Design review of an antibody Fv against a DUF4176 protein

The starting design was an antibody Fv of 222 residues, modelled against a DUF4176 domain-containing protein from Pseudoscardovia radai, where it lay across a set of strands and the neighbouring helical region. Every complex described here was computed, and every binding outcome is a prediction from those models, not a measurement.

Target sequence: MSSDEQIILPLGSIVHVKGGTEEQRLMIVARGSLTEVDGTTGYFDYAAVSCPEGLVDASQMLFFNREDVKDVVFVGFRDAREQFFAEHYDQVVSATPYPKLHVTREDSHE

Starting design: VH: QVQLVQSGAEVKKPGASVKVSCKASGYTLLLYNISWVRQAPGQGLEWMGVIFLNGKTKYAQKLQGRVTMTTDTSTSTAYMELRSLRSDDTAVYYCARGWFFALDVWGQGTTVTVSS VL: DIQMTQSPSSLSASVGDRVTITCRASEDISILLSWYQQKPGKAPKLLIYAADVLQTGVPSRFSGSGSGTDFTLTISSLQPEDFATYYCQQAYSPTTFGQGTKLEIK

Structure prediction before any mutation:
């Protein structure tokens, strides 16, 4: 596993996620934000919206982590400030007692 | 740049309710968690609660049952409603954008005065 | 609840002075501490997050340090516009703020 696969992606990056179709393209619009799922407060690495629809309704946002990314269609803008954030992201999220939330996948069987 | 613009000052009687709005200006929609923080006259900052990106809420324990936080994505506006007002609810009410375990953008504040 | 205690409650200093404000957490909060500046009649402004990371657009005379329970905000050379009240804030659990430190410039 390369270290590049572990680096938080910039805002505006477009990805496919594991278990999605090739036409489902997601644009990353937030990173490392706290949220609540099933009564548990925790964080995901990414919040994203569908392309080209964008943010239609807050309930349509998709949450996932770096390990859920299948591939990167487009890497968002990187300047020195974005690079600094990406390099220090893990230091901050590893300091929180809030759990990292995980996408639940169902196995597809016949 | 991104700004949070809040509704104007309110004067209320005890027992009434107040609903404060917080509008994100420019082309930026509400893509962040929104916290509400209040400050009584001459006092420090008191966190009231947060509405998360997915619409779920978490409230300060002392306000549980009296407060409701909502968003309207179509207008890029967050709302905080505080019910059953008491004189000790007199404060300036701020909305603030949550970013990476901090509150990076704040509204200008809304003064709510509760008096008989 | 995690209690945040700031010290001192107020201080006076002259332009050019080095100013230090402290914040103590009632339990270990690692680096999850932010500092805010609030001028009279204005909303708070984020200065520092993650204990020592300077927010974009904040002058470099501001710095933060600490981890665990003891944190410090330093202004290396006080300017007239730094007259304000300063708050620390923990993000380790449901957010709490320190009671504030009022900085008066003589």
């Amino acid at each position: 596993m390369s270290s590049d696969e572990q680096i938080i992606l910039p805002l505006g990056s477009i990805v496919h996620v594991k278990g999605g179709t090739e036409e489902q393209r997601l644009m990353i619009v937030a990173r490392g934000s706290l949220t609540e799922v099933d009564g548990t407060t925790g964080y995901f690495d990414y919040a994203a919206v569908s392309c080209p629809e964008g943010l239609v309704d807050a309930s349509q946002m998709l949450f996932f982590n770096r390990e859920d990314v299948k591939d990167v269609v487009f890497v968002g803008f990187r300047d020195a400030r974005e690079q600094f954030f990406a390099e220090h992201y893990d230091q901050v999220v590893s300091a929180t007692p809030y759990p990292k939330l995980h996408v639940t996948r169902e196995d597809s069987h016949e | 740049q991104v700004q949070l613009v809040q509704s104007g000052a309110e004067v209320k009687k005890p027992g009434a309710s107040v609903k404060v709005s917080c509008k994100a200006s420019g082309y930026t929609l509400l893509l962040y968690n929104i916290s509400w923080v209040r400050q009584a006259p001459g006092q420090g900052l008191e966190w009231m609660g947060v509405i998360f990106l997915n619409g779920k809420t978490k409230y300060a324990q002392k306000l549980q049952g009296r407060v409701t936080m909502t968003t309207d994505t179509s207008t890029s506006t967050a709302y905080m409603e505080l019910r059953s007002l008491r004189s000790d609810d007199t404060a300036v009410y701020y909305c603030a954008r949550g970013w990476f375990f901090a509150l990076d953008v704040w509204g200008q504040g809304t003064t709510v005065t509760v008096s008989s | 609840d995690i209690q945040m205690t700031q010290s001192p409650s107020s201080l006076s200093a002259s332009v050019g002075d080095r100013v230090t404000i402290t914040c103590r957490a009632s339990e270990d909060i690692s680096i999850l501490l932010s500092w805010y500046q609030q001028k009279p009649g204005k909303a708070p402004k984020l200065l520092i997050y993650a204990a020592d990371v300077l927010q974009t657009g904040v002058p470099s005379r501001f710095s933060g340090s600490g981890s665990g329970t003891d944190f410090t905000l330093t202004i290396s050379s006080l300017q007239p516009e730094d007259f304000a009240t300063y708050y620390c804030q923990q993000a380790y659990s449901p957010t709490t703020f320190g009671q504030g430190t009022k900085l008066e410039i003589k």

Binder residues carry H: for the heavy chain or L: for the light chain, and target residues have no prefix. Numbering is sequential along each chain and follows no antibody scheme.

On the strand side, H:L31 lay against V29 and L55, H:F52 covered L34 through E36, and H:L53 met M61 and F63. H:N33 and H:N54 supplied hydrogen bonds, and H:K56 rested against E36. In CDR-H3, H:W99, H:F100 and H:F101 spread over the helical surface from F85 to T96. The light chain followed the same stretch, from L:T56 at R81 to L:Y92 at P97.

The first step was H:N33S, at a CDR-H1 asparagine that hydrogen-bonded to the backbone of L34. In silico, the mutation lowered affinity for the target, and it was dropped. Serine made no lasting contact, probably because it was too short to reach the strand.

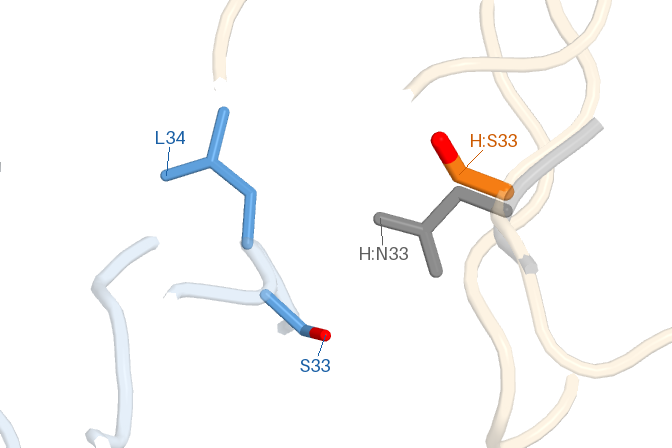
H:N33S beside target S33 and L34, with the old side chain in gray, the new one in orange and target residues in blue. Throughout, dashed lines are the polar contacts of just the one model drawn; the discussion ignores those that don't recur across predictions.

Step 2 was H:T57Y+H:F100L. H:T57 only grazed E36, while H:F100 sat among F85, Y89, V92 and V93. Benchmarked against the starting design, the variant ranked lower for predicted binding and was set aside. H:Y57 remained peripheral. H:L100 reached L34 but lost F85 and Y89, and both H:F101 and L:I31 left V92. The missing aromatic packing was the likelier cause, although neither mutation was tested alone.

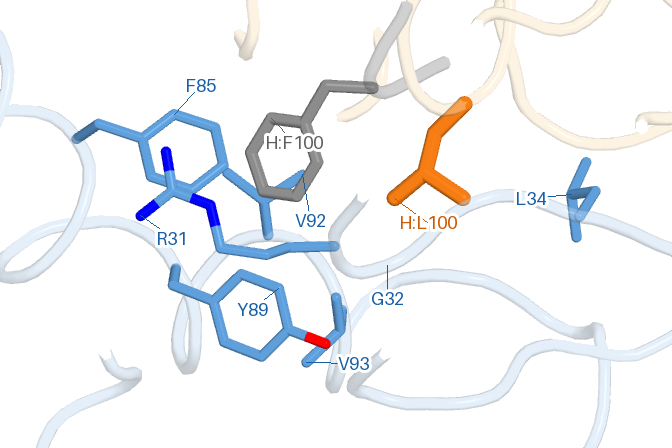
H:F100L with target L34, F85, Y89, V92 and V93.

Step 3, L:S93G, removed a CDR-L3 side chain that only brushed Y98. The computed verdict was a probable improvement, and this became the best design so far. Glycine was just as marginal at Y98, so the contacts did not explain the gain. Its backbone freedom may have let the loop settle more comfortably.

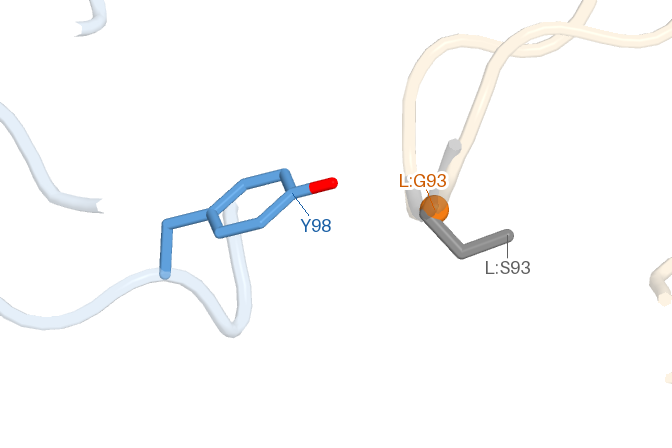
L:S93G near target Y98.

Step 4 was L:I31G, at a CDR-L1 isoleucine then lying against Q91, V92 and A95. The variant showed greatly reduced predicted binding and was discarded. Glycine kept only a faint contact with A95, and H:F100 lost V93. Removing the branched side chain probably left this part of the helix uncovered.

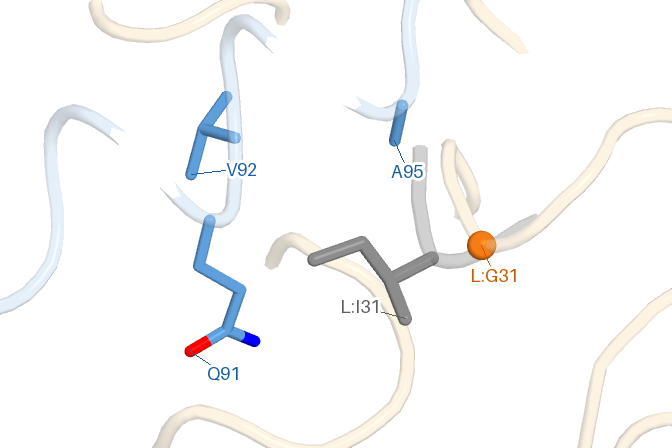
L:I31G with target Q91, V92 and A95.

Step 5 was H:L31F+L:G93T. The leucine touched V29 and L55, and the glycine hardly reached Y98. In silico, the pair lowered affinity and was not kept. H:F31 added M61 and L:T93 hydrogen-bonded to Y98, but L:I31 lost Q91 and V92, and L:L32 lost A95. The looser hold of CDR-L1 on the helix may have outweighed the new contacts.

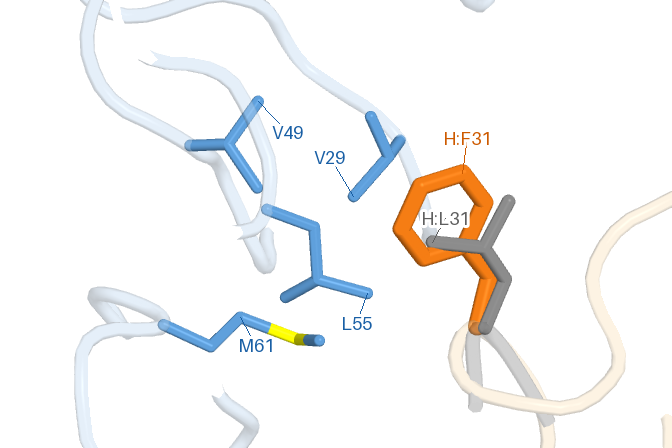
H:L31F with target V29, V49, L55 and M61.

Step 6, H:N54Y, replaced a CDR-H2 asparagine that hydrogen-bonded to T35 and the backbone of E36 while leaning on F63. Against the best design so far, the variant ranked lower for predicted binding, so the asparagine stayed. Tyrosine kept F63 but lost the hydrogen bonds, and H:L53 left M61. A large ring apparently could not replace a compact amide against this strand.

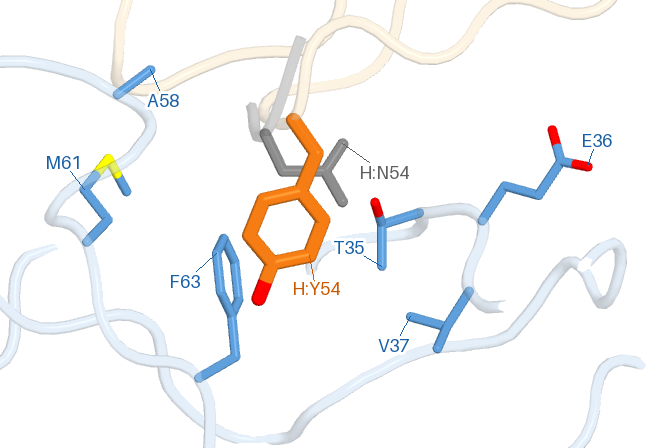
H:N54Y with target T35, E36, M61 and F63.

Step 7 was H:N54E+H:F101W+L:A50V. Besides the same asparagine, it changed a phenylalanine touching L34, V92 and T96 and an alanine at the fringe of V92. The prediction was a probable impairment, and none was retained. H:W101 added G32 and V93 and L:V50 met V92, while H:F100 lost V93 and L:I31 lost V92. H:E54 kept its bond to T35 but not to the E36 backbone. Glutamate lacks the amide donor, which may have mattered, though the larger side chains could also have displaced their neighbours.

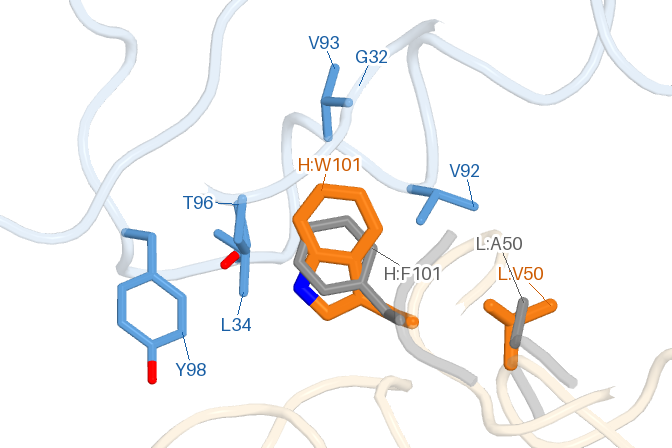
H:F101W and L:A50V with target G32, L34, V92, V93 and T96.

Step 8, H:F52Y, added a hydroxyl to the ring covering L34, T35 and E36. The variant showed essentially unchanged predicted binding, and phenylalanine stayed. Tyrosine covered the same residues, suggesting that the ring did the work and the hydroxyl was merely tolerated.

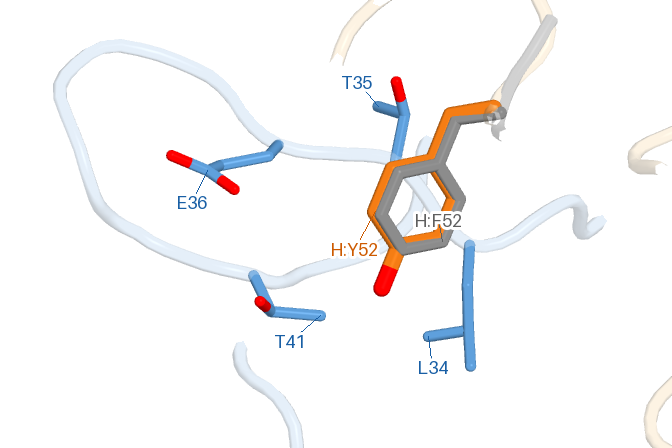
H:F52Y with target L34, T35, E36 and T41.

Step 9, H:N33K, returned to the asparagine bonded to the L34 backbone. In silico, it lowered affinity sharply and was rejected. Lysine only skimmed L34. As with serine, the hydrogen bond was gone, and fitting a long, charged side chain there may have added to the cost.

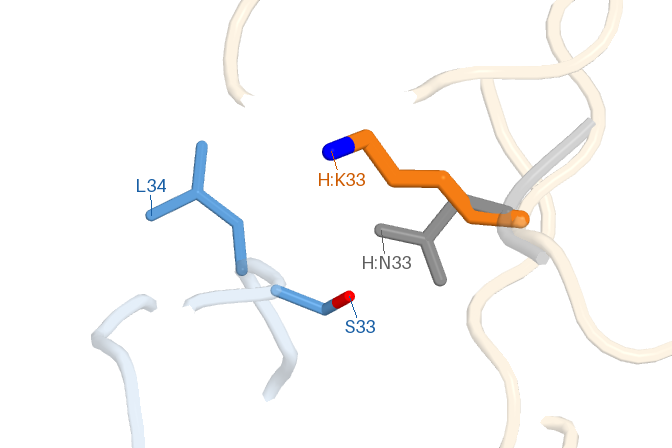
H:N33K beside target S33 and L34.

Step 10 was L:V53L+L:Y92R, at residues resting on F84 and P97 respectively. Benchmarked against the best design so far, the variant ranked far lower for predicted binding and was dropped. L:L53 added H88 and L:R92 still met P97, but H:N54 lost F63, H:F100 lost V93 and L:I31 lost V92. Aromatic rings stack well on proline, so losing the tyrosine was a plausible cause, though not an isolated one.

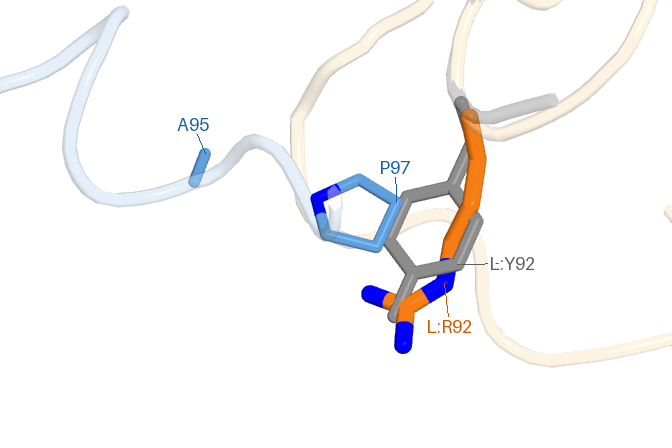
L:Y92R with target A95 and P97.

Step 11, H:T28I, changed a CDR-H1 threonine that had no persistent contact with the target. The models made it a probable wash, and it was not carried forward. Isoleucine just brushed L55. Nearby, H:L30 gained L55 and A58 as H:T73 lost L55, which looked like a reshuffling at the rim with little net value.

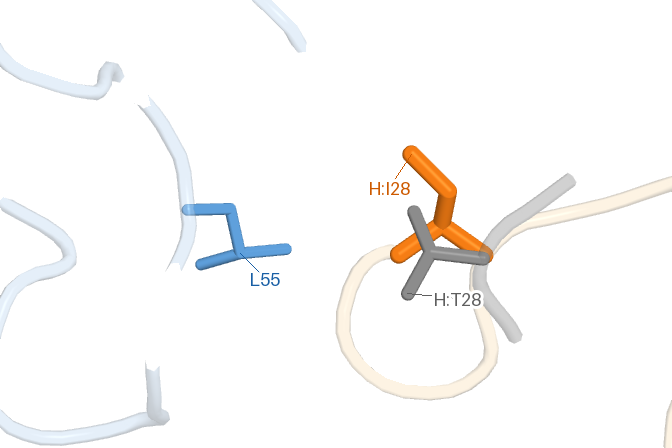
H:T28I near target L55.

Step 12 was H:N33D+L:G93S, changing the asparagine bonded to L34 and restoring serine in place of the glycine near Y98. The variant showed much reduced predicted binding and was discarded. H:D33 lost the backbone hydrogen bond, while L:S93 formed a bond to Y98. Aspartate has the shape of asparagine but is charged and lacks its donor, which probably hurt. Undoing the earlier glycine mutation may also have contributed.

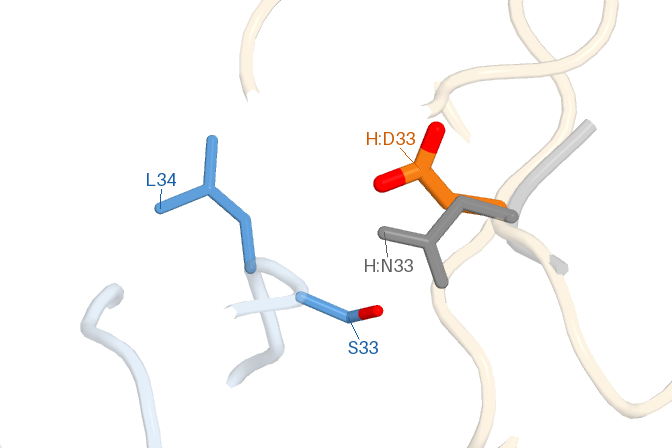
H:N33D beside target S33 and L34.

Step 13, H:W99L+L:Y92V, replaced the aromatic residues lying against F85 and P97. In silico, the pair lowered affinity by a large margin, and both aromatics stayed. The smaller side chains kept those partners, and the CDR-L3 backbone gained hydrogen bonds to Y98, but H:F100 lost V93 and L:I31 lost V92. Reduced ring surface at either position could have been responsible.

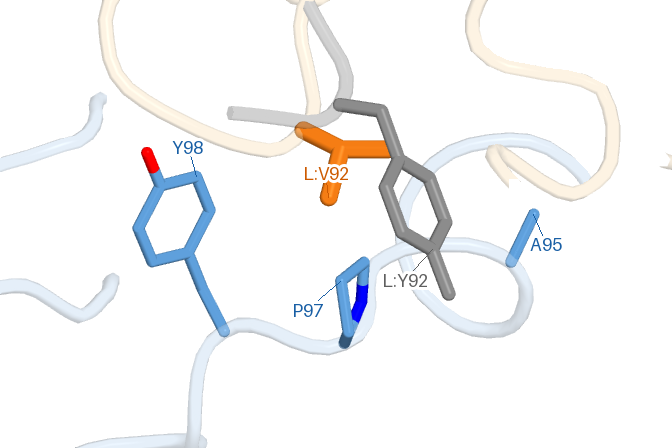
L:Y92V with target A95, P97 and Y98.

Step 14 was H:L31F+L:V53I+L:T95P. H:L31 touched V29 and L55, L:V53 touched F84, and L:T95 had no stable partner on the target. Against the best design so far, the variant ranked higher for predicted binding, and all three mutations were carried forward. H:F31 added M61 and L:I53 added H88, while H:F101 gained V93 and L:I31 lost V92. L:P95 stayed off the target but may have stiffened CDR-L3. Fuller hydrophobic packing was another possible reason, yet H:L31F had also been in the unfavourable pair of step 5, and no single mutation could take the credit.

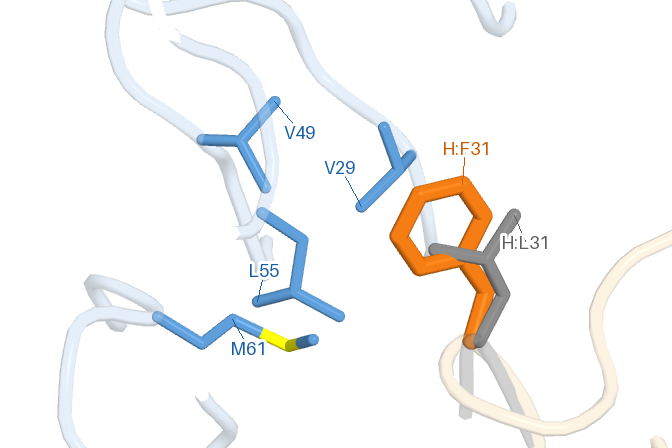
H:L31F among target V29, V49, L55 and M61.

Step 15 was H:L30A+H:L53M. H:L30 then lay against L55, and H:L53 against M61 and F63. The computed result was a probable improvement, and the pair joined the best design so far. H:A30 made only glancing contacts, while H:M53 kept F63 and exchanged M61 for the target's A30. H:F31 gained V49, and L:I31 and L:A50 met V92, although H:F101 lost V93. Flexible methionine may have fitted the strand surface better, or alanine may have given its neighbour room to settle.

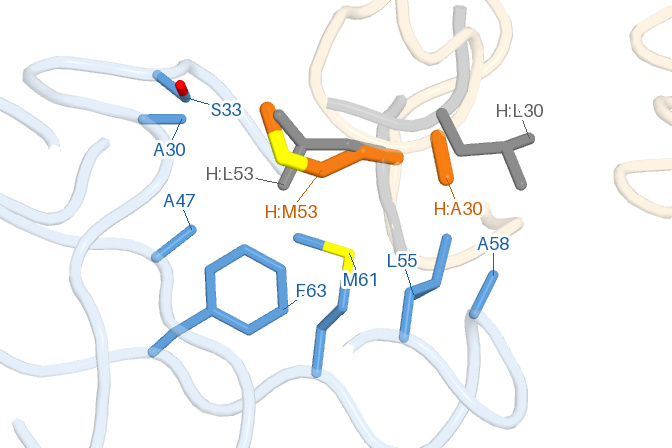
H:L30A and H:L53M with target A30, L55, A58, M61 and F63.

Step 16, H:M53I+L:Y92R, changed the methionine touching target A30 and F63 and the tyrosine over P97. The variant showed reduced predicted binding and was not kept. H:I53 traded A30 back for M61, and arginine again stayed against P97. Either the shorter reach of isoleucine or the missing ring could have accounted for the decline.

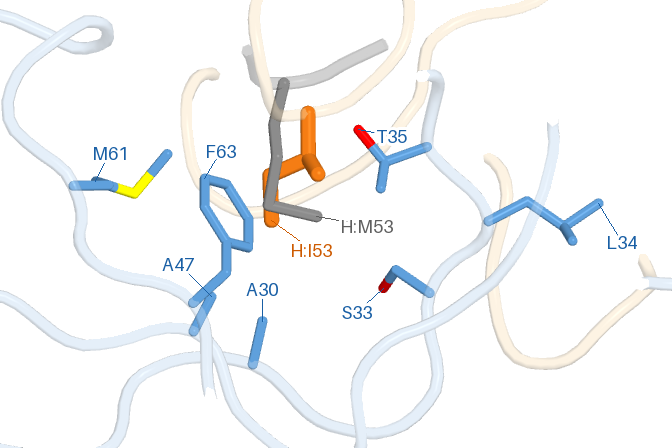
H:M53I with target A30, M61 and F63.

Step 17, L:P94V, replaced a CDR-L3 proline that scarcely met Y98. In silico, it left affinity about the same, and proline stayed. Valine was equally marginal there and H:F101 regained V93, suggesting that the exchange mattered little to the interface.

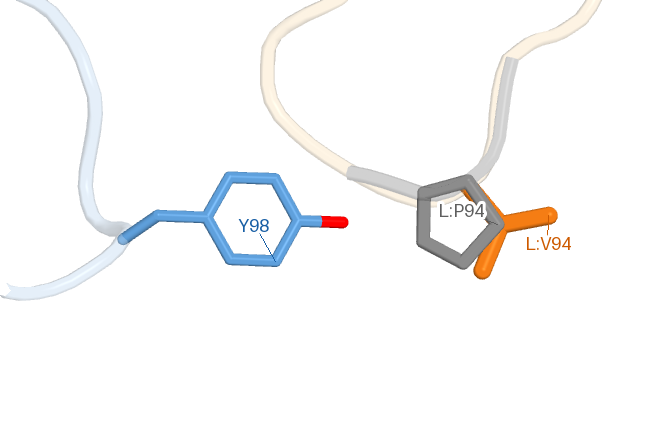
L:P94V near target Y98.

The best design overall came from step 15 and carried H:L30A+H:L31F+H:L53M+L:V53I+L:S93G+L:T95P. It ranked far above the starting design for predicted binding, and its interface was modelled with confidence.

Final design: VH: QVQLVQSGAEVKKPGASVKVSCKASGYTLAFYNISWVRQAPGQGLEWMGVIFMNGKTKYAQKLQGRVTMTTDTSTSTAYMELRSLRSDDTAVYYCARGWFFALDVWGQGTTVTVSS VL: DIQMTQSPSSLSASVGDRVTITCRASEDISILLSWYQQKPGKAPKLLIYAADILQTGVPSRFSGSGSGTDFTLTISSLQPEDFATYYCQQAYGPPTFGQGTKLEIK

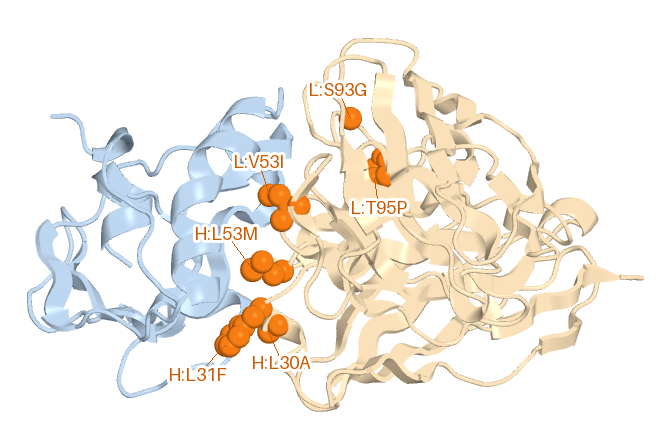
The whole final complex, with the target in pale blue, the binder in pale orange and side chains that differ from the start as orange spheres.

On the target's strands, the predictions favoured small, neutral amides: H:N33 bonded to the L34 backbone, and H:N54 to T35 and the E36 backbone. Every variant that replaced either ranked lower. Around them, H:52 accepted phenylalanine or tyrosine, and the best design placed H:F31 against V29, V49, L55 and M61, and H:M53 against target A30 and F63. Those last two choices were supported only in combination with other mutations.

Along the helical region and the loop after it, the predictions favoured broad hydrophobic cover. The clearest case was L:I31 against Q91, V92 and A95. Combined mutations also supported aromatic rings at H:99 over F85, H:100 among F85, Y89, V92 and V93, and L:92 over P97. The best design kept H:F101 between strand and helix and put L:I53 against F84, with glycine preferred to serine at L:93.

The models argued against shortening or charging H:N33, putting a bulky ring at H:54, stripping the side chain from L:I31, or trading the aromatic residues for aliphatic or charged ones. New hydrogen bonds to Y98 appeared only in lower-ranked variants, and did not make up for lost strand hydrogen bonds or lost packing along the helix.